Minibinder design against Burkholderiales NosL

The target is the nitrous oxide reductase accessory protein NosL: MRPLRRRLLWTALGLGGGTAALGASLVSVLAPPLQRRDGLRADGRESPAPGNADAPGPGTEICIVAPPEPWDAASGIARDAPRTPSARSRCPVCGMFVARHPRWAAQVLHRDGQAQFFDSPLHLLLFLQAPARWRPGWQAADLPGRWLADHEDGHWVPLAQAHLVEGSRTPGPMRTPDLPAFADARRAGRHAAQEGGQVRPARALLQALPPALQALGPHRH

The starting binder, a two-helix design of 67 residues: QEEEEEEDEEERELRRRLRMFRRMLQRMMDYLRRRFIEGEGGEDSEYIIEMMMFIEDLLDIVYELLQ

The site spans the target's hydrophobic N-terminal helices and loops around Met96, Met174 and His219, with several arginines nearby. All structures and binding outcomes here are predicted, not measured. Each round mutates the parent sequence, meaning the best binder so far. Mutated positions are always the binder's, and their contact partners the target's.

Round 1 makes R34Q and E38I, replacing two residues that hydrogen-bond to target His219. The variant is less likely to bind, by the model, and has no reliable placement. Losing polar anchors on this loop may be the cause.

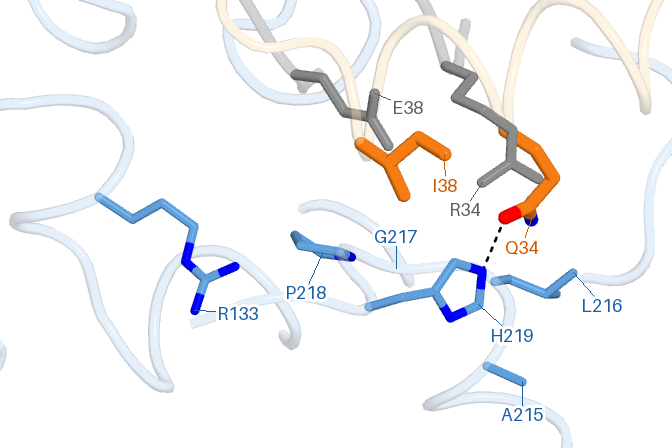
R34Q and E38I near target Ala215 and His219, with old side chains gray, new ones orange and target residues blue. Throughout, dashed lines are the polar contacts of just the one model drawn; the text follows the consensus of the predictions, so the two can differ.

Round 2 tries S45A and E56L. Ser45 hydrogen-bonds to target Glu61, while Glu56 pairs with Arg100 and hydrogen-bonds to His101. By the model, binding is much more likely, and this becomes the parent sequence. Ala45 grazes Val65, and Leu56 rests against Met96 and Met174. Those methionines probably suit a hydrocarbon better than a charge, though neither mutation is tested alone.

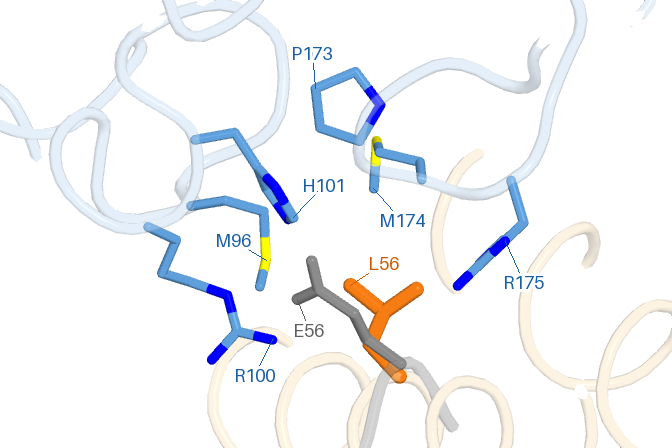
E56L beside target Met96, Arg100 and Met174.

Round 3 combines E38D and Y63E. Glu38 contacts target Arg133 and Pro218 through Arg220, and Tyr63 lies against Arg175. Predicted binding is about equally likely, so the parent sequence stays. Asp38 retains only a bond to the His219 backbone, which may suffice, and Glu63 just brushes Arg175.

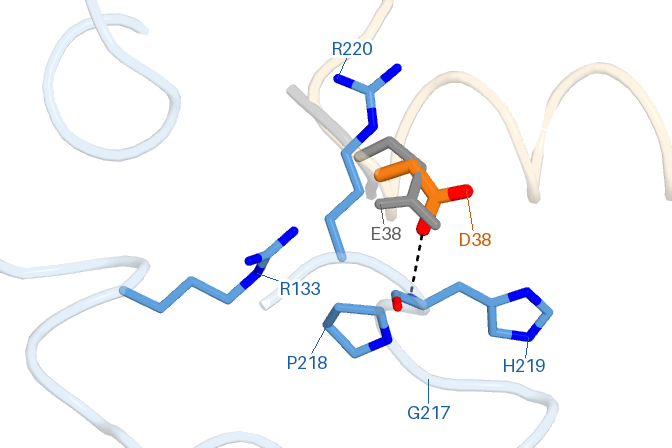
E38D with target Arg133 and His219.

Round 4 brings E43D, M53L, L56Y and D60Q. Glu43 and Asp60 pair with target Arg41 and Arg175, Met53 touches Met96 and Phe97, and Leu56 meets both methionines. The model finds binding much less likely, with no dependable pose. Crowding at 56 or the lost charge at 60 could contribute.

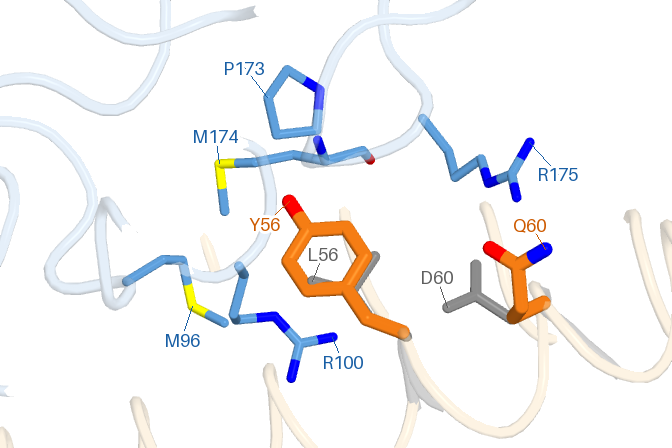
L56Y and D60Q near target Met96 and Arg175, laid onto the earlier pose.

Round 5 introduces R17I, F36M, E38V and G39I. Arg17 touches target Trp10, Phe36 covers Val93 through Gly95, Glu38 holds Arg133 and His219, and Gly39 skims Pro58. This variant is much less likely to bind, by the model, which cannot place it confidently. As in round 1, a branched hydrocarbon at 38 cannot supply the acid's hydrogen bonds, one possible cause among several.

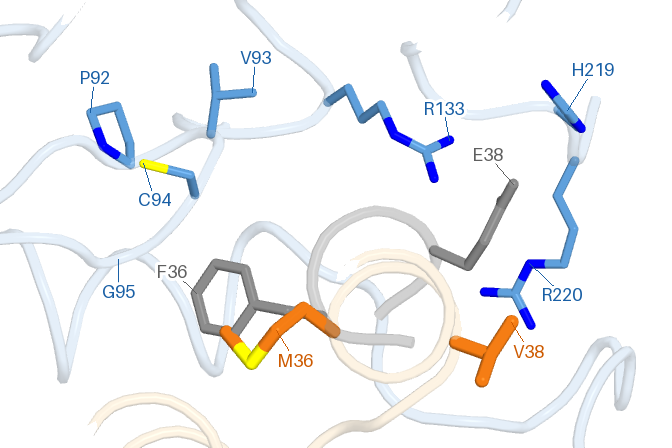
E38V and F36M near target Cys94 and His219, laid onto the earlier pose.

Round 6 pairs L25M with F54V. Leu25 has no lasting target contact, and Phe54 leans on Leu30. Binding becomes much less likely, by the model, and no convincing pose emerges. Valine may be too short to reach Leu30, or Leu25 may support the binder's own fold.

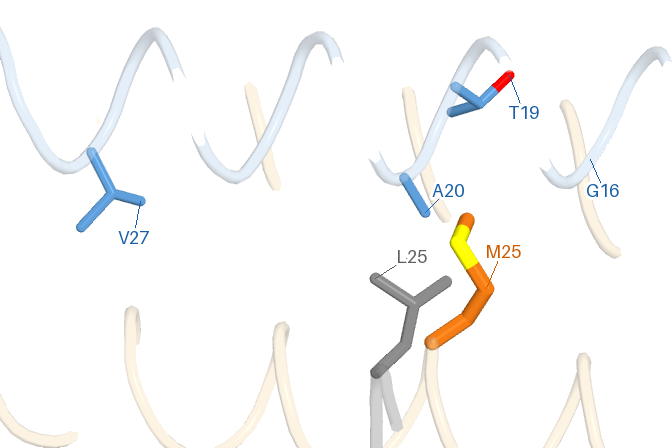
L25M with target Thr19 and Val27.

Round 7 places leucines through M29L, F36L, I49L and F54L. The old residues touch, respectively, target Met174, Val93 through Gly95, Val65 and Gly95, and Leu30. The result is less likely to bind, by the model. Leu29 keeps Met174 and Leu49 adds Met96, but Leu36 trades its loop for Ile62 and Leu54 loses contact. The broad aromatic rings seem hard to replace.

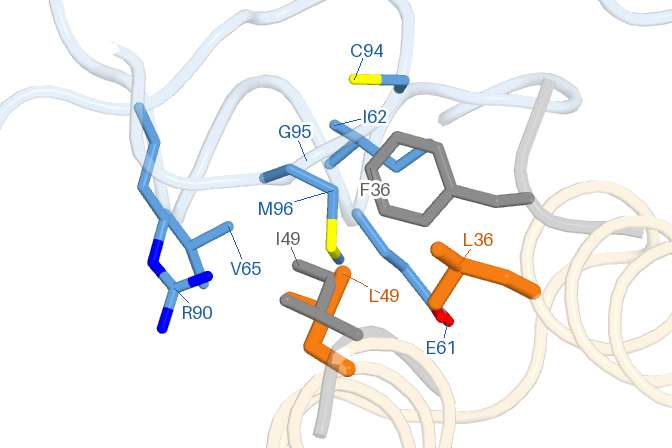
I49L and F36L around target Ile62, Gly95 and Met96.

Round 8 makes R33Y, I49A, V62I and Y63E. Arg33 touches target Met174 and Leu216, Ile49 meets Val65 and Gly95, Val62 has no steady partner, and Tyr63 lies on Arg175. By the model, this design is more likely to bind, and all four mutations enter the parent sequence. Tyr33 keeps Met174 and the Leu216 backbone bond, Ala49 keeps Gly95, and Ile62 and Glu63 touch little. Binder Glu46 and Glu50 now pair with target Arg90. A smaller residue at 49 may allow that approach, and a more negative binder may suit the arginine-rich site.

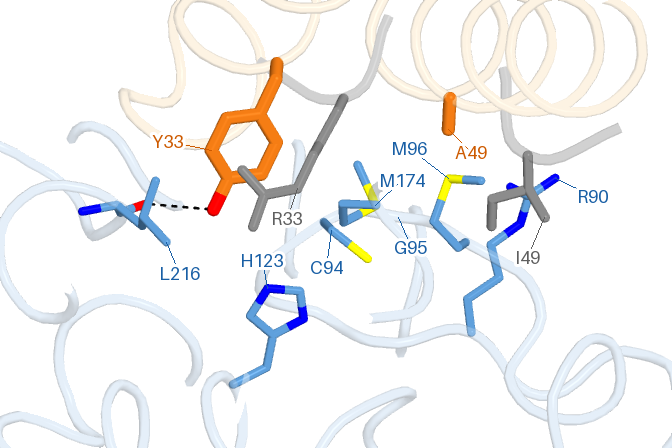
R33Y and I49A near target Arg90, Gly95 and Met174.

Round 9 tests L14A, I37D, L56F and L65Y. Leu14 sits on target Trp10, Ile37 on Val93 and Pro218, Leu56 on Met174 and Arg175, and Leu65 on Leu9. The model rates binding much less likely and settles on no trustworthy pose. A charge in the nonpolar seat of Ile37 is a plausible contributor.

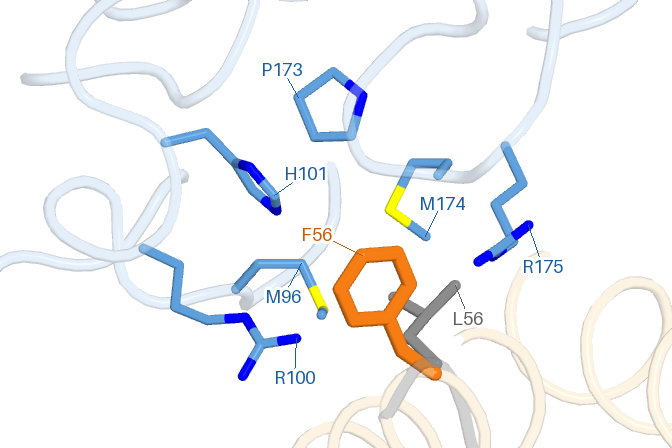
L56F near target Met96 and Met174, laid onto the earlier pose.

Round 10 tries L14I and M20R. Leu14 contacts target Trp10, Leu13 and Gly14, while Met20 grazes Thr19. The modelled chance of binding is essentially unchanged, and neither mutation is kept. Ile14 holds only Trp10 and Arg20 finds no partner, suggesting tolerant positions.

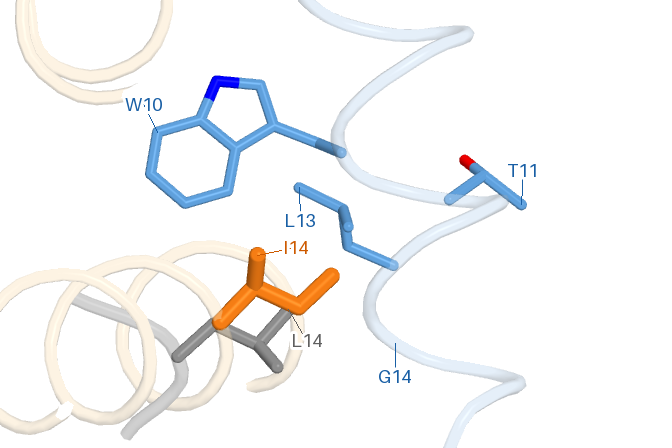
L14I beside target Trp10 and Leu13.

Round 11 combines E40P, Y47F, M53N and F54M. Glu40 pairs with target Arg220, Tyr47 touches Arg37, Met53 meets Met96, Phe97 and Arg100, and Phe54 covers Val27, Leu30 and Ala31. Binding is less likely, by the model. In a shifted pose, Phe47 reaches Val29 and Asn53 gains hydrogen bonds, but Pro40 loses the salt bridge and Met54 disengages. Those losses may outweigh the gains.

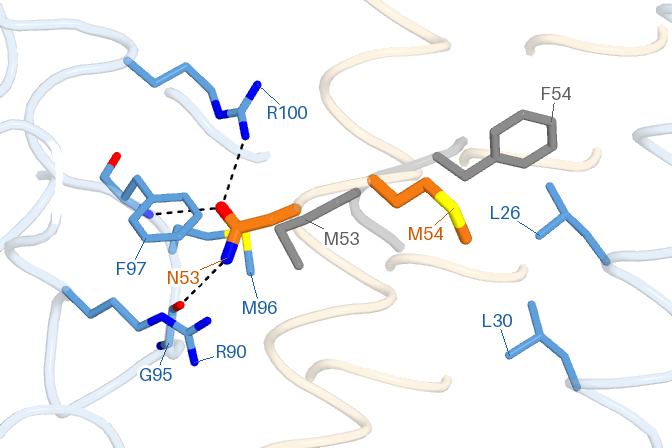
M53N and F54M with target Leu30, Phe97 and Arg100.

Round 12 brings R15N, L56F, D57E and L65Y. Arg15 touches target Trp10 near the like-charged Arg6, Leu56 meets Met174 and Arg175, Asp57 pairs with Arg100, and Leu65 touches Leu9. The model judges this variant less likely to bind. Phe56 adds Met96 and Arg100 and Tyr65 keeps Leu9, but Asn15 and Glu57 lack steady partners. The ring may displace the Arg100 salt bridge.

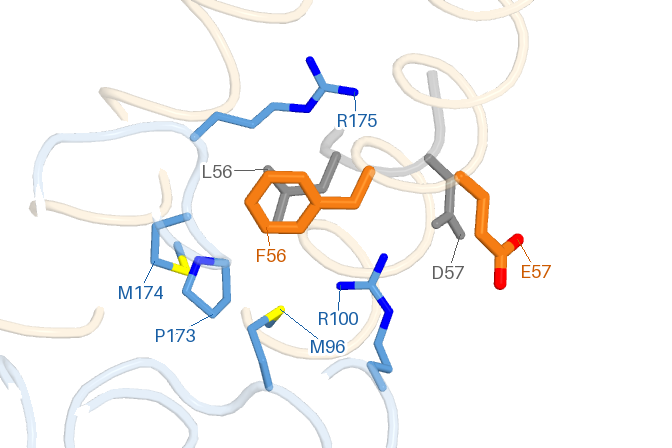
L56F and D57E near target Arg100 and Met174.

Round 13 introduces L14E, F21Y, L56I and L58M. Leu14 lies on target Trp10, Phe21 on Thr19, Gly23 and Leu26, and Leu56 on Met174 and Arg175, while Leu58 skims Leu26 and Leu30. Binding is about as likely as before, by the model, and the parent sequence stands. The pose shifts, bringing Glu14 to Arg6, Tyr21 to Trp10 and Leu15, and Met58 to Leu9. Ile56 keeps its partners and adds Met96, consistent with a preference for medium aliphatic side chains.

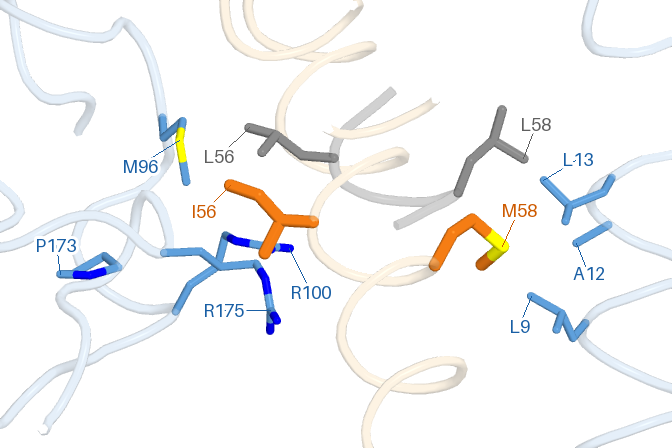
L56I and L58M with target Leu9, Met96 and Arg175.

Round 14 makes R15Y, I37L, E50F and D60Q. Arg15 touches target Trp10, Ile37 meets Val93, Gly217 and Pro218, Glu50 pairs with Arg37 and Arg90, and Asp60 with Arg175. By the model, binding is much less likely. The binder docks differently, with Tyr15 at Arg5, Leu37 at Gly167 through Arg169, Phe50 at Ala215 and Gln60 free. Removing two acids probably costs it its orientation.

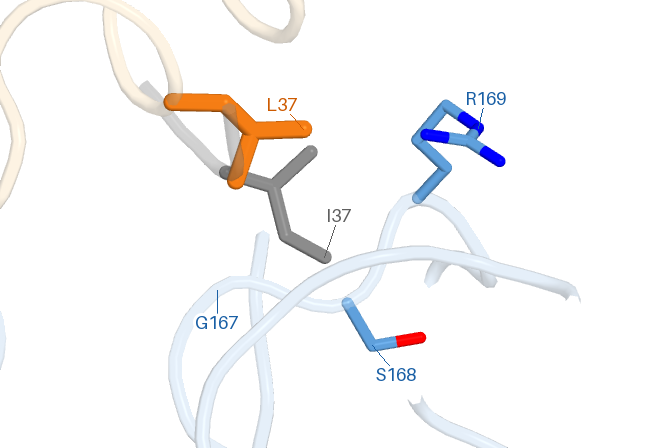
I37L near target Gly167, Ser168 and Arg169, with the old binder laid onto the new pose.

Round 15 tests I37L, G42N, E64Y and L65W. Ile37 sits on target Val93, Gly217 and Pro218, Gly42 and Glu64 graze Glu61 and Arg5, and Leu65 touches Leu9. The predicted likelihood of binding holds about level, and nothing is carried forward. Despite a shift, Leu37 keeps Gly217 and Pro218, Trp65 covers Arg5 and Leu9, and Asn42 and Tyr64 make only glancing contact. I37L alone therefore seems unlikely to explain round 14.

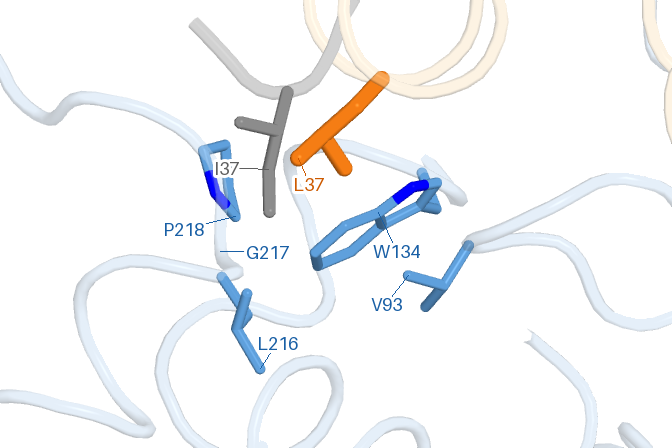
I37L beside target Val93, Gly217 and Pro218.

Round 16 pairs M20R with M53D. Met20 brushes target Thr19, and Met53 lies against Met96, Phe97 and Arg100. The variant is about as likely to bind, by the model, and is not retained. The pose shifts and Arg20 stays free. Asp53 pairs with Arg90 and Arg100, but binder Glu46 and Glu50 lose Arg90, so the changes may cancel.

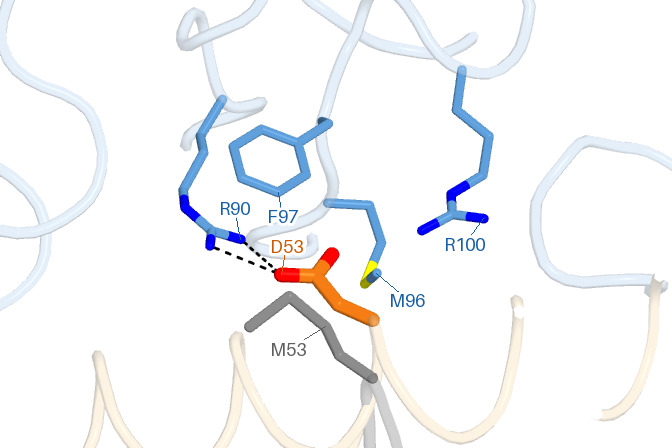
M53D with target Arg90, Met96 and Arg100.

The best design comes from round 8 and carries R33Y, S45A, I49A, E56L, V62I and Y63E. By the model, it is much more likely to bind than the start, with a confidently predicted interface. Its sequence: QEEEEEEDEEERELRRRLRMFRRMLQRMMDYLYRRFIEGEGGEDAEYIAEMMMFILDLLDIIEELLQ

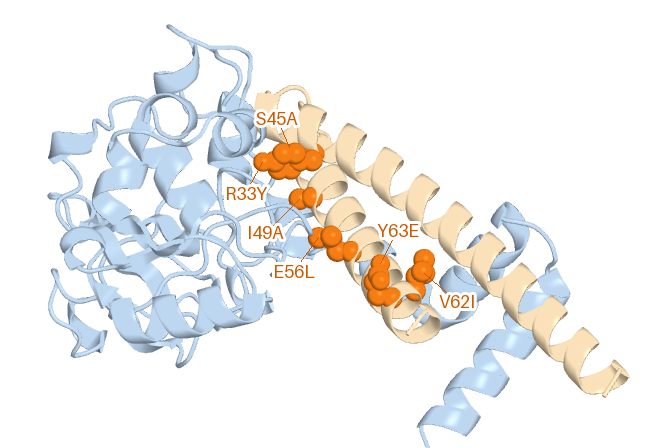
The final complex, with the target pale blue, the binder pale orange and side chains differing from the start as orange spheres.

The predictions favor a hydrophobic center bordered by acids, although grouped mutations leave individual roles uncertain. The binder does best with phenylalanine at 36 over target Val93 through Gly95 and at 54 on Leu30, leucine or isoleucine at 37 against Pro218 and at 56 against Met174, and, in combination, tyrosine at 33 and alanine at 45 and 49. Binder acids at 38, 40, 46, 50, 57 and 60 meet target Arg133, Arg220, Arg90, Arg37, Arg100 and Arg175. Binder positions 14 and 20 appear flexible. The predictions argue against replacing either phenylalanine with a nonaromatic residue, aromatics at 56, aspartate at 37, and removing the charge at 38, 50 or 60.